Minibinder designs against 6-carboxy-5,6,7,8-tetrahydropterin synthase

The target was 6-carboxy-5,6,7,8-tetrahydropterin synthase from Taylorella equigenitalis.

Target sequence: MKVVKTFNFDIAHLLDGHDGKCKNLHGHTYRLEVEVAGPVIEDGPKKGMVIDFADLKSVVDDLIIARMDHAFLYDSTNERETAIAQLLEGWNMKTYPFKHRTTAENISRHIFDLLRERLEGVNRVRLWETPSSYSECTFDDEI

Starting binder: SEARRQKIRDLVEFLKESLASLAAAAGRALARYQADRGDMDAKREHEFNMEIYNNLSIDRAELIAMLQ

Predicted starting complex, target first:
């Protein structure tokens, strides 16, 4: 059985060295889908659920939303992106370093890995960068 | 040092382009909110882009002053 909960958060980033609009700093809203798969719980106060949505919300809020919402996401191996992060940190703005370019693919992989460490049943993460485009990471993703 | 000053000049020029990009993103989000006043995601997106724009505008002005 599978259940899905969605979350929204705002980020700013740039892809230094990109040949288009992503090379310049911009902010946008992500929509995050978190899918949990597993058996329906048979006993106790969570009976009839794959996971309590309140518990799923608590984990995602703690690991993802609290850390990344309203954050400048950046590649810490990139000098320009790091310099911008330092400027924003001077304003006490939230920043979040990656070891890779902050593409939807790398961000969705990172989110999946963090959630999977806390929740074994996390089966799929889908990160919508626009209303019409998303990146998806699954447990069985072989790409 | 001259190497440090050149890095500051490069950052000042890059921030000019990024400020324009932030303003454009803020404008697009504002237009979406004006078209649908229930779209609170558009409102938050507008405000976030404007906050970054305003803060980096001050930083850019300070960096320019450091070169003088």
């Amino acid at each position: 059985m599978k259940v899905v909960k969605t979350f929204n958060f705002d980020i700013a980033h740039l892809l230094d060295g990109h040949d288009g609009k992503c090379k310049n700093l911009h902010g946008h809203t992500y929509r995050l889908e978190v899918e949990v798969a597993g058996p329906v719980i048979e006993d106790g106060p969570k009976k009839g659920m794959v996971i309590d949505f309140a518990d799923l919300k608590s984990v995602v809020d703690d690991l993802i939303i609290a850390r990344m919402d309203h954050a400048f996401l950046y590649d810490s191996t990139n000098e320009r992106e790091t310099a911008i992060a330092q400027l924003l940190e001077g304003w006490n703005m939230k920043t979040y370093p990656f070891k890779h370019r902050t593409t939807a693919e790398n961000i969705s992989r990172h989110i999946f890995d963090l959630l999977r460490e806390r929740l074994e049943g996390v089966n799929r993460v889908r990160l919508w960068e626009t209303p019409s485009s998303y990146s998806e990471c699954t447990f069985d993703d072989e790409i | 040092s001259e190497a440090r000053r050149q890095k500051i000049r490069d950052l000042v020029e890059f921030l000019k382009e990024s400020l324009a990009s932030l303003a454009a993103a803020a404008g697009r989000a504002l237009a979406r909110y004006q078209a649908d006043r229930g779209d609170m995601d558009a409102k938050r997106e507008h405000e976030f882009n404007m906050e970054i724009y305003n803060n980096l505008s001050i930083d850019r002005a300070e960096l320019i002053a450091m070169l003088q």

None of these binders was made or tested; all structures and effects on binding are predictions.

The first design combined Arg4Glu, Asn55Tyr and Asp59Ser, and its predicted binding outperformed the starting binder's. On the binder's second helix, Asn55 had rested against the target's Trp91. Tyr55 kept that contact, reached target Leu88 and added a backbone hydrogen bond to Trp91. Ser59 retained the aspartate's contact with target Leu87 and its hydrogen bond to Trp91, while position 4, on the first helix, had no steady contact before or after. An added aromatic ring and one less charge plausibly suited this hydrophobic target helix, though no substitution could be credited alone. All three were carried forward, making this design the incumbent.

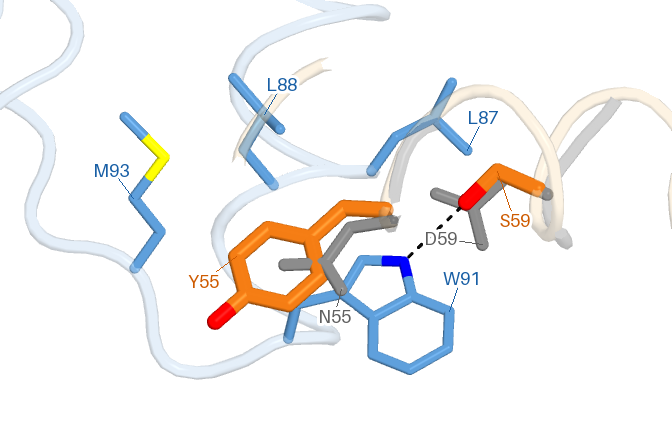
Asn55Tyr and Asp59Ser beside target Leu87, Leu88, Trp91 and Met93, with old side chains in gray, new ones in orange and target residues in blue. Here and below, any dashes link polar atoms that lie close in one sampled model; the text follows the consensus of the predictions, so the two can differ.

What Phe14Met, Leu22Glu and Leu56Phe did to predicted binding was weaken it greatly. In the incumbent, Phe14 lay against the target's Leu14, Arg80 and Ile84, Leu22 against its Leu25, and Leu56 against its Leu87 and Leu88. The variant could not be placed reliably on the target. Losing a ring, putting a charge beside a leucine or crowding the target helix could each have been responsible.

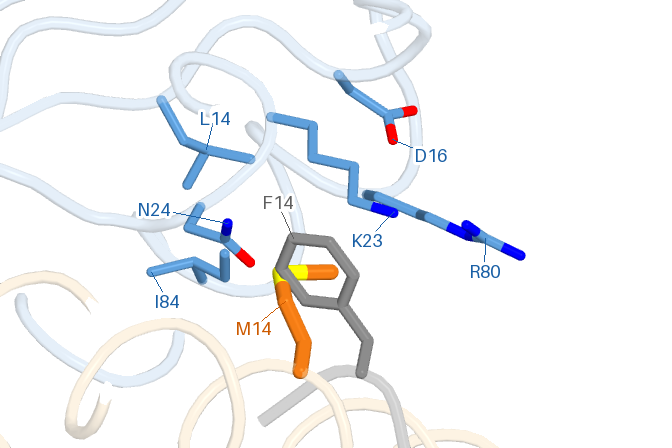
Phe14Met with target Leu14, Asp16, Lys23, Asn24, Arg80 and Ile84.

With Phe14Leu, Asn49His and Tyr55Val in place, the binder was predicted to underperform the incumbent. Leu14 touched the same target residues as the phenylalanine. His49 stayed against target Gly27 but lacked the asparagine's hydrogen bond to its backbone. Val55 met target Leu88, Trp91 and Met93, yet the hydrogen bonds from binder positions 55 and 59 to Trp91 disappeared. Smaller side chains at 14 and 55 may have covered the same surfaces less fully.

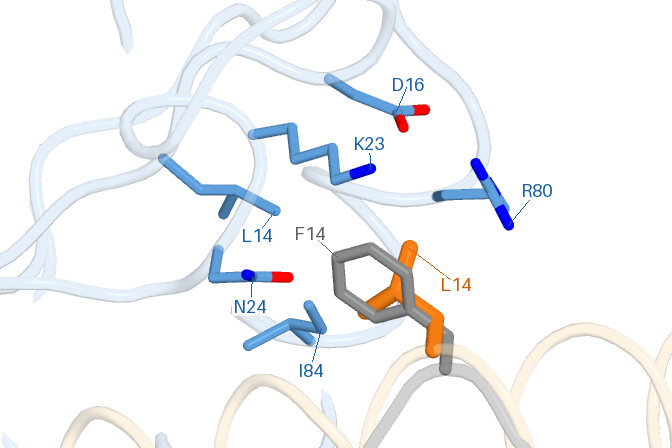
Phe14Leu with target Leu14, Asp16, Lys23, Asn24, Arg80 and Ile84.

The Leu11Met, Ser21Tyr and Asn49Tyr variant seemed, in the prediction, to bind about as strongly as the incumbent. Met11 settled against target Ile84, which the leucine had only grazed. Tyr21 exchanged the serine's hydrogen bond to the backbone of target Leu25 for packing on target Lys21 and Asn24. Tyr49 lay on target Gly27 without the backbone hydrogen bond. New packing may have offset the lost bonds, and the substitutions were not kept.

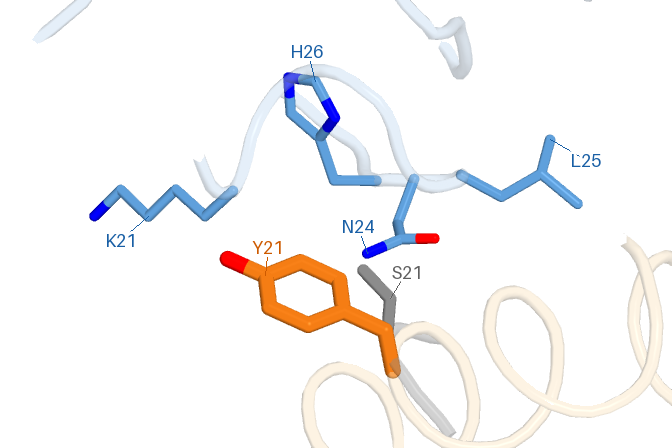
Ser21Tyr with target Lys21, Asn24, Leu25 and His26.

The Phe14Gln, Leu22His and Asn49Leu variant's predicted binding fell far below the incumbent's. No dependable bound structure emerged. Polar side chains had replaced the binder's Phe14 and Leu22, both of which covered hydrophobic target residues, and leucine could not supply Asn49's hydrogen bond to target Gly27. Since the preceding design had lost that bond at no net cost, the first two substitutions were the likelier causes.

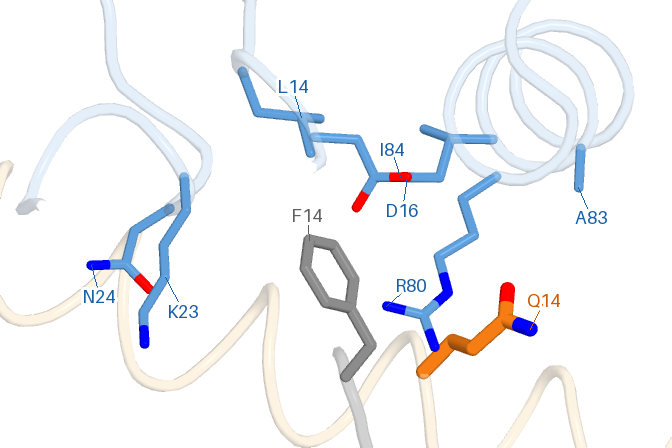
Phe14Gln with target Leu14, Asp16, Lys23, Asn24, Arg80, Ala83 and Ile84.

The computed effect of Arg44Phe, Phe48Lys and Tyr55Glu was to weaken binding severely. The binder's Arg44 had only brushed target Asp10, but Phe48 had nestled among target Asp10, Ile11, Ala12, His70 and Met93, and Tyr55 had covered Leu88 and Trp91. The variant's position on the target was uncertain. Replacing both rings with charged groups probably removed much of the second helix's nonpolar packing.

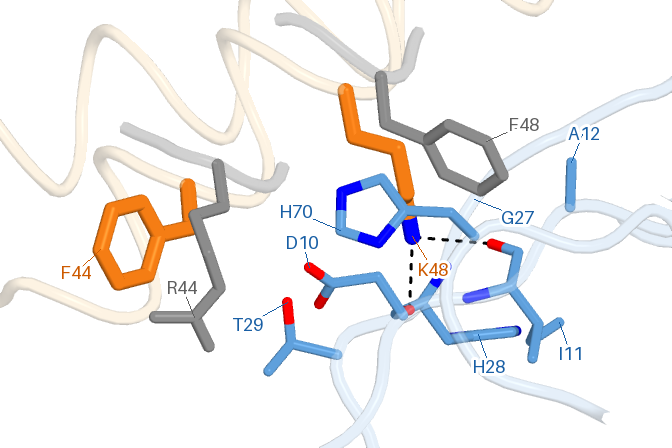
Phe48Lys and Arg44Phe with target Asp10, Ile11, Ala12, Gly27, His28, Thr29 and His70.

With Lys7Arg alone, the binder was expected to match the incumbent. Lys7, early in the first helix, had formed a salt bridge with target Glu79, whereas the arginine hardly reached it. The bridge therefore appeared to contribute little, as is common for exposed ion pairs competing with water. Lysine was retained.

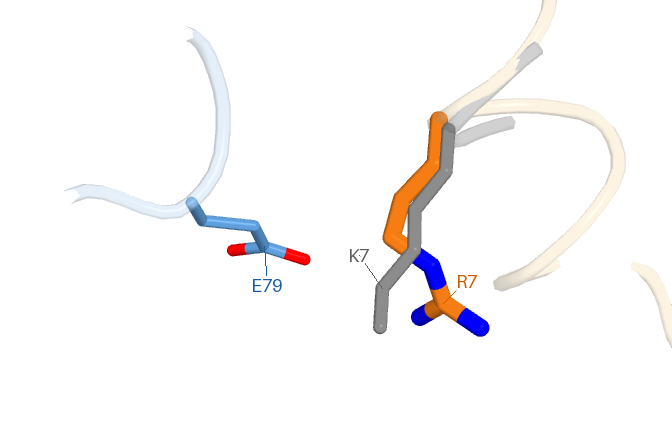
Lys7Arg with target Glu79.

The Glu17Arg, Glu45His and Phe48Tyr variant was predicted to bind less strongly than the incumbent. Glu17 had skimmed target Asn24, while Arg17 sat near the like charge of target Arg80. His45 leaned on target Gly27 instead of His28. Tyr48 kept most of the phenylalanine's neighbors and hydrogen-bonded to the backbone of target His70 and Ala71, but no longer touched Met93. The binder's Ser21 and Asn49 also lost their bonds to the target backbone. Repulsion and a slightly shifted fit may have outweighed what the hydroxyl added.

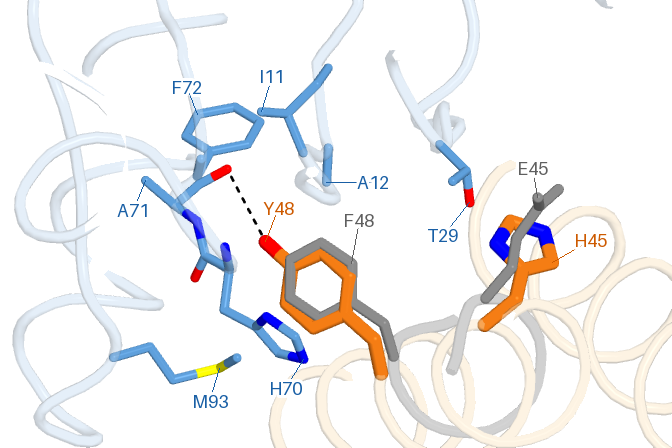
Phe48Tyr and Glu45His with target Ile11, Ala12, Thr29, His70, Ala71, Phe72 and Met93.

The Glu45Asp variant's modelled binding underperformed the incumbent's by a wide margin. Glu45, on the second helix, had packed against target His28. The shorter aspartate gave up that contact and hydrogen-bonded to target Thr29, but its carboxylate lay close to target Asp10, and the binder's Asn49 stopped packing on Gly27. Because this substitution came alone, the loss belonged to it. A likely reason was that the short side chain held its negative charge near the target's own, with little freedom to turn away.

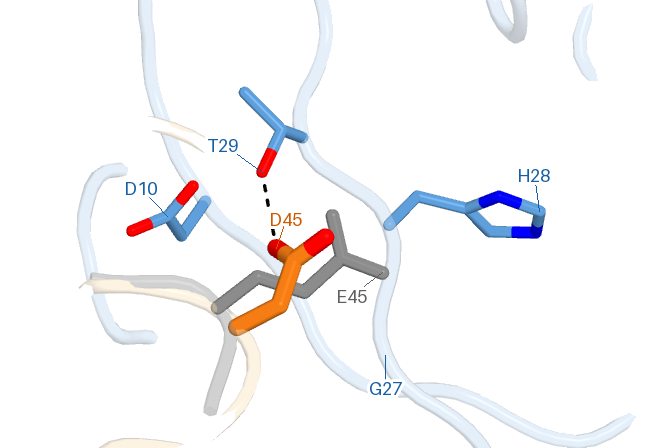
Glu45Asp with target Asp10, Gly27, His28 and Thr29.

What Arg44Lys did to predicted binding was leave it essentially as it was. Both side chains made only glancing contact with target Asp10, so exchanging one long, positive residue for another changed little. Arginine stayed.

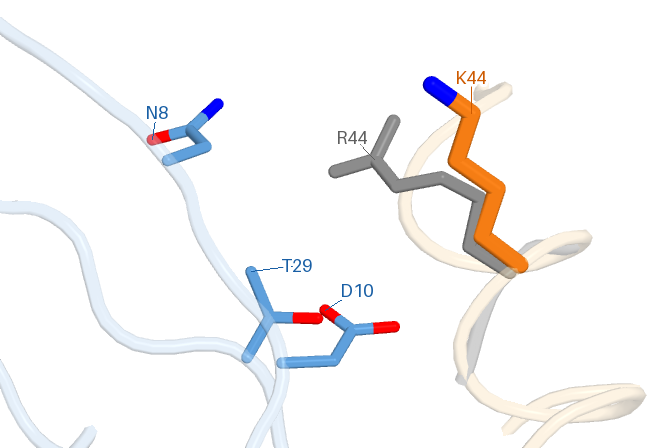
Arg44Lys with target Asn8, Asp10 and Thr29.

With Phe14Tyr, Asp41Leu and Tyr55Ile, the binder appeared in the model to fall short of the incumbent. Tyr14 gained a hydrogen bond to the backbone of target Lys23 and stayed on Arg80 and Ile84, but left target Leu14. Leu41 packed on target Asn8 and Thr29 without the aspartate's hydrogen bond to Asn8. Ile55 touched only target Trp91, and the binder's Leu56 came away from Leu87. Thinner hydrophobic packing may have cost more than was recovered by new contacts, which included a salt bridge from binder Arg44 to target Asp69.

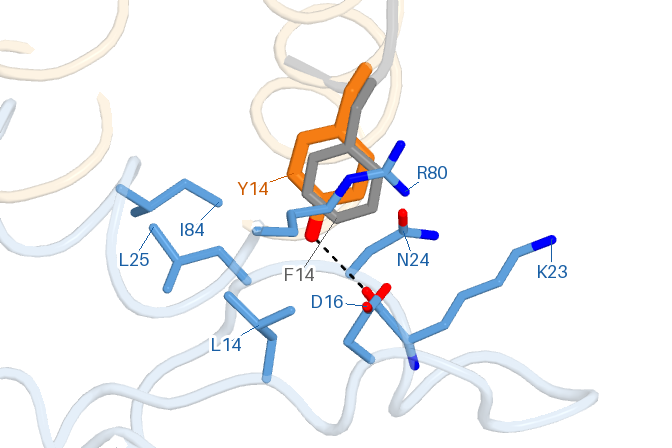
Phe14Tyr with target Leu14, Asp16, Lys23, Asn24, Leu25, Arg80 and Ile84.

The Glu17Gln, Ser21Thr and Tyr55Trp variant was computed to bind far less strongly than the incumbent. The binder's Glu17 had been peripheral, Ser21 had bonded to the backbone of target Leu25, and Tyr55 had fitted against target Leu88 and Trp91. No trustworthy complex was obtained, so contacts could not explain the loss. Threonine's branching or tryptophan's bulk might have spoiled the fit, despite their resemblance to the residues they replaced.

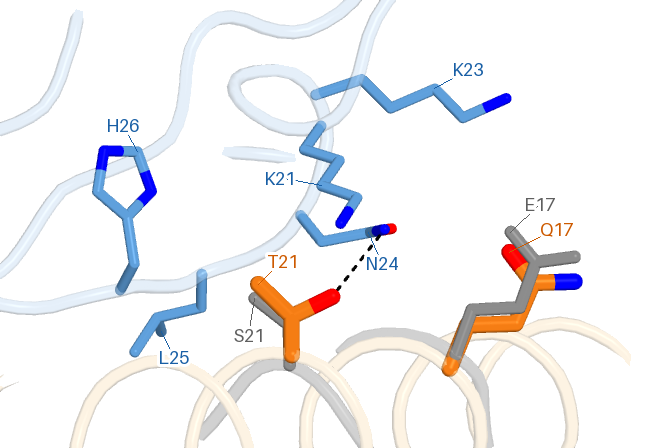
Ser21Thr and Glu17Gln with target Lys21, Lys23, Asn24, Leu25 and His26.

The Glu17Lys, Arg44Ala and Glu45Lys variant's predicted binding paralleled the incumbent's. Positions 17 and 44 remained marginal, near target Asn24 and Asp10 respectively. Lys45 lost the packing on target His28 and only grazed Thr29, and the binder's Asn49 left Gly27. Those contacts thus seemed dispensable here, which supported the idea that Asp45 had suffered from where it put its charge. The incumbent was unchanged.

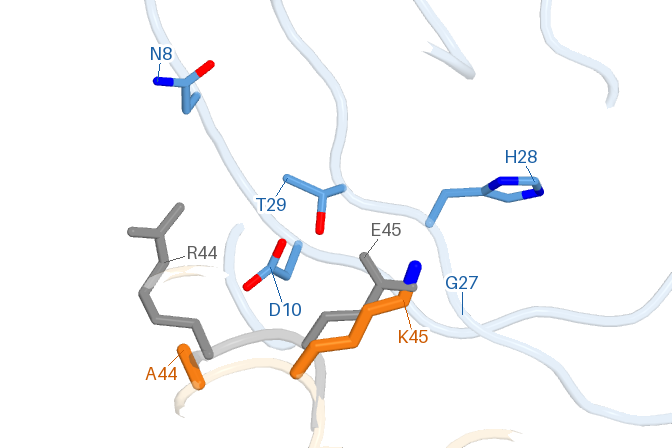
Glu45Lys and Arg44Ala with target Asn8, Asp10, Gly27, His28 and Thr29.

Together, Phe14Lys, Glu17Leu and Phe48Asn weakened predicted binding sharply. The variant found no well-defined place on the target. Position 17 had contributed little contact, but each helix had lost a broadly packed phenylalanine. Lys14 would have brought a positive charge toward target Arg80, and the small, polar Asn48 probably could not fill the space by target Ile11, Ala12 and His70.

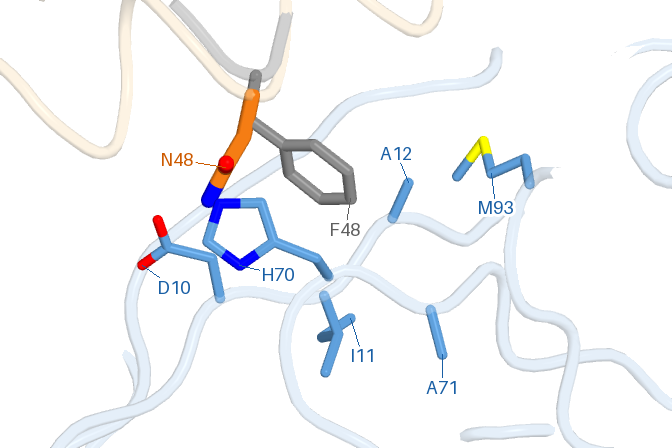
Phe48Asn, with the variant laid onto the incumbent's pose, among target Asp10, Ile11, Ala12, His70, Ala71 and Met93.

With Phe14Gln, Glu17Thr and Ser18Trp in place, the binder was predicted to do far worse than the incumbent. Gln14 scarcely touched target Arg80, abandoning target Leu14 and Ile84, and Thr17 made no lasting contact. Trp18 spread across target Leu25, Arg80 and Ile84 but lacked the serine's hydrogen bond to the Leu25 backbone. The binder's Lys7 also lost its salt bridge. A ring one helical turn away apparently could not make up for the missing Phe14 and that hydrogen bond.

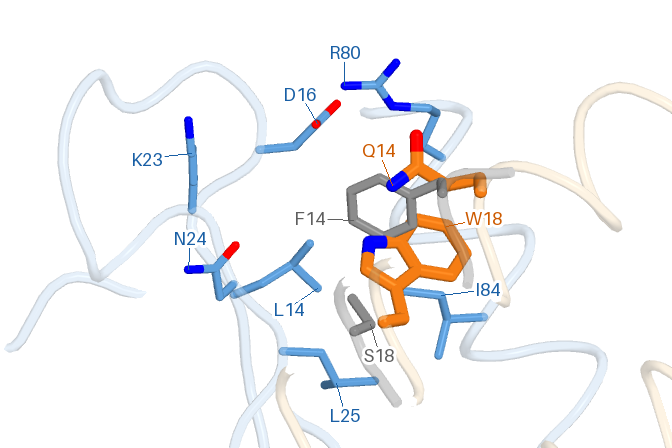
Phe14Gln and Ser18Trp with target Leu14, Asp16, Lys23, Asn24, Leu25, Arg80 and Ile84.

The Ser18Gln variant was predicted to bind more strongly than the incumbent. Like the serine, Gln18 packed on target Leu25 and hydrogen-bonded to its backbone, but it also packed against and bonded to target Asn24. Elsewhere, the binder's Phe14 reached target Asp16, Leu15 met Leu87, and Glu45 bonded to the Thr29 backbone, while the Lys7 salt bridge to Glu79 was lost. The longer amide side chain seemed to engage more of the target loop without sacrificing the existing bond. This substitution was kept.

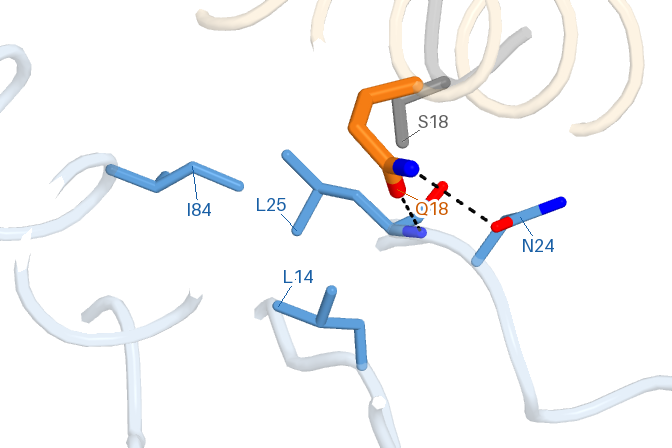
Ser18Gln with target Leu14, Asn24, Leu25 and Ile84.

That design was the best overall. It carried Arg4Glu, Ser18Gln, Asn55Tyr and Asp59Ser, had a confidently modelled interface, and was predicted to bind far better than the starting binder.

Final binder: SEAERQKIRDLVEFLKEQLASLAAAAGRALARYQADRGDMDAKREHEFNMEIYNYLSISRAELIAMLQ

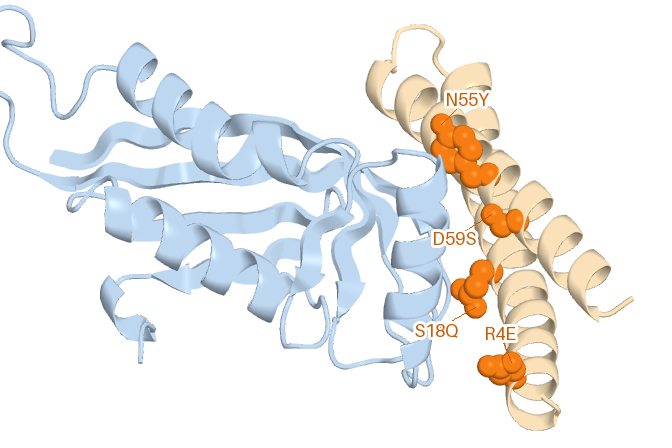
The whole final complex, with the target in pale blue, the binder in pale orange and side chains that differ from the start as orange spheres.

The predictions favored a binder that covered the target's nonpolar surfaces from both helices. Phe14 lay on target Leu14, Arg80 and Ile84, and Phe48 by target Ile11, Ala12, His70 and Met93. Every design replacing either fared worse, even with tyrosine, although other substitutions always came along. The target's Leu87, Leu88 and Trp91 were best served by Tyr55 with Leu56 and Ser59, and its Leu25 by Leu22. At the target's Asn24 and Leu25 loop, the predictions favored glutamine at binder position 18, long enough to hydrogen-bond to both, the only gain traced to a single substitution.

Binder positions 7, 17 and 44 looked more forgiving, and 21, 45 and 49 each accepted a quite different residue in one combination. The predictions argued against aspartate at 45, close to target Asp10, and, less directly, against polar or charged replacements for the hydrophobic residues at 14, 22, 48 and 55. They favored adding hydrogen bonds only where the surrounding packing was preserved.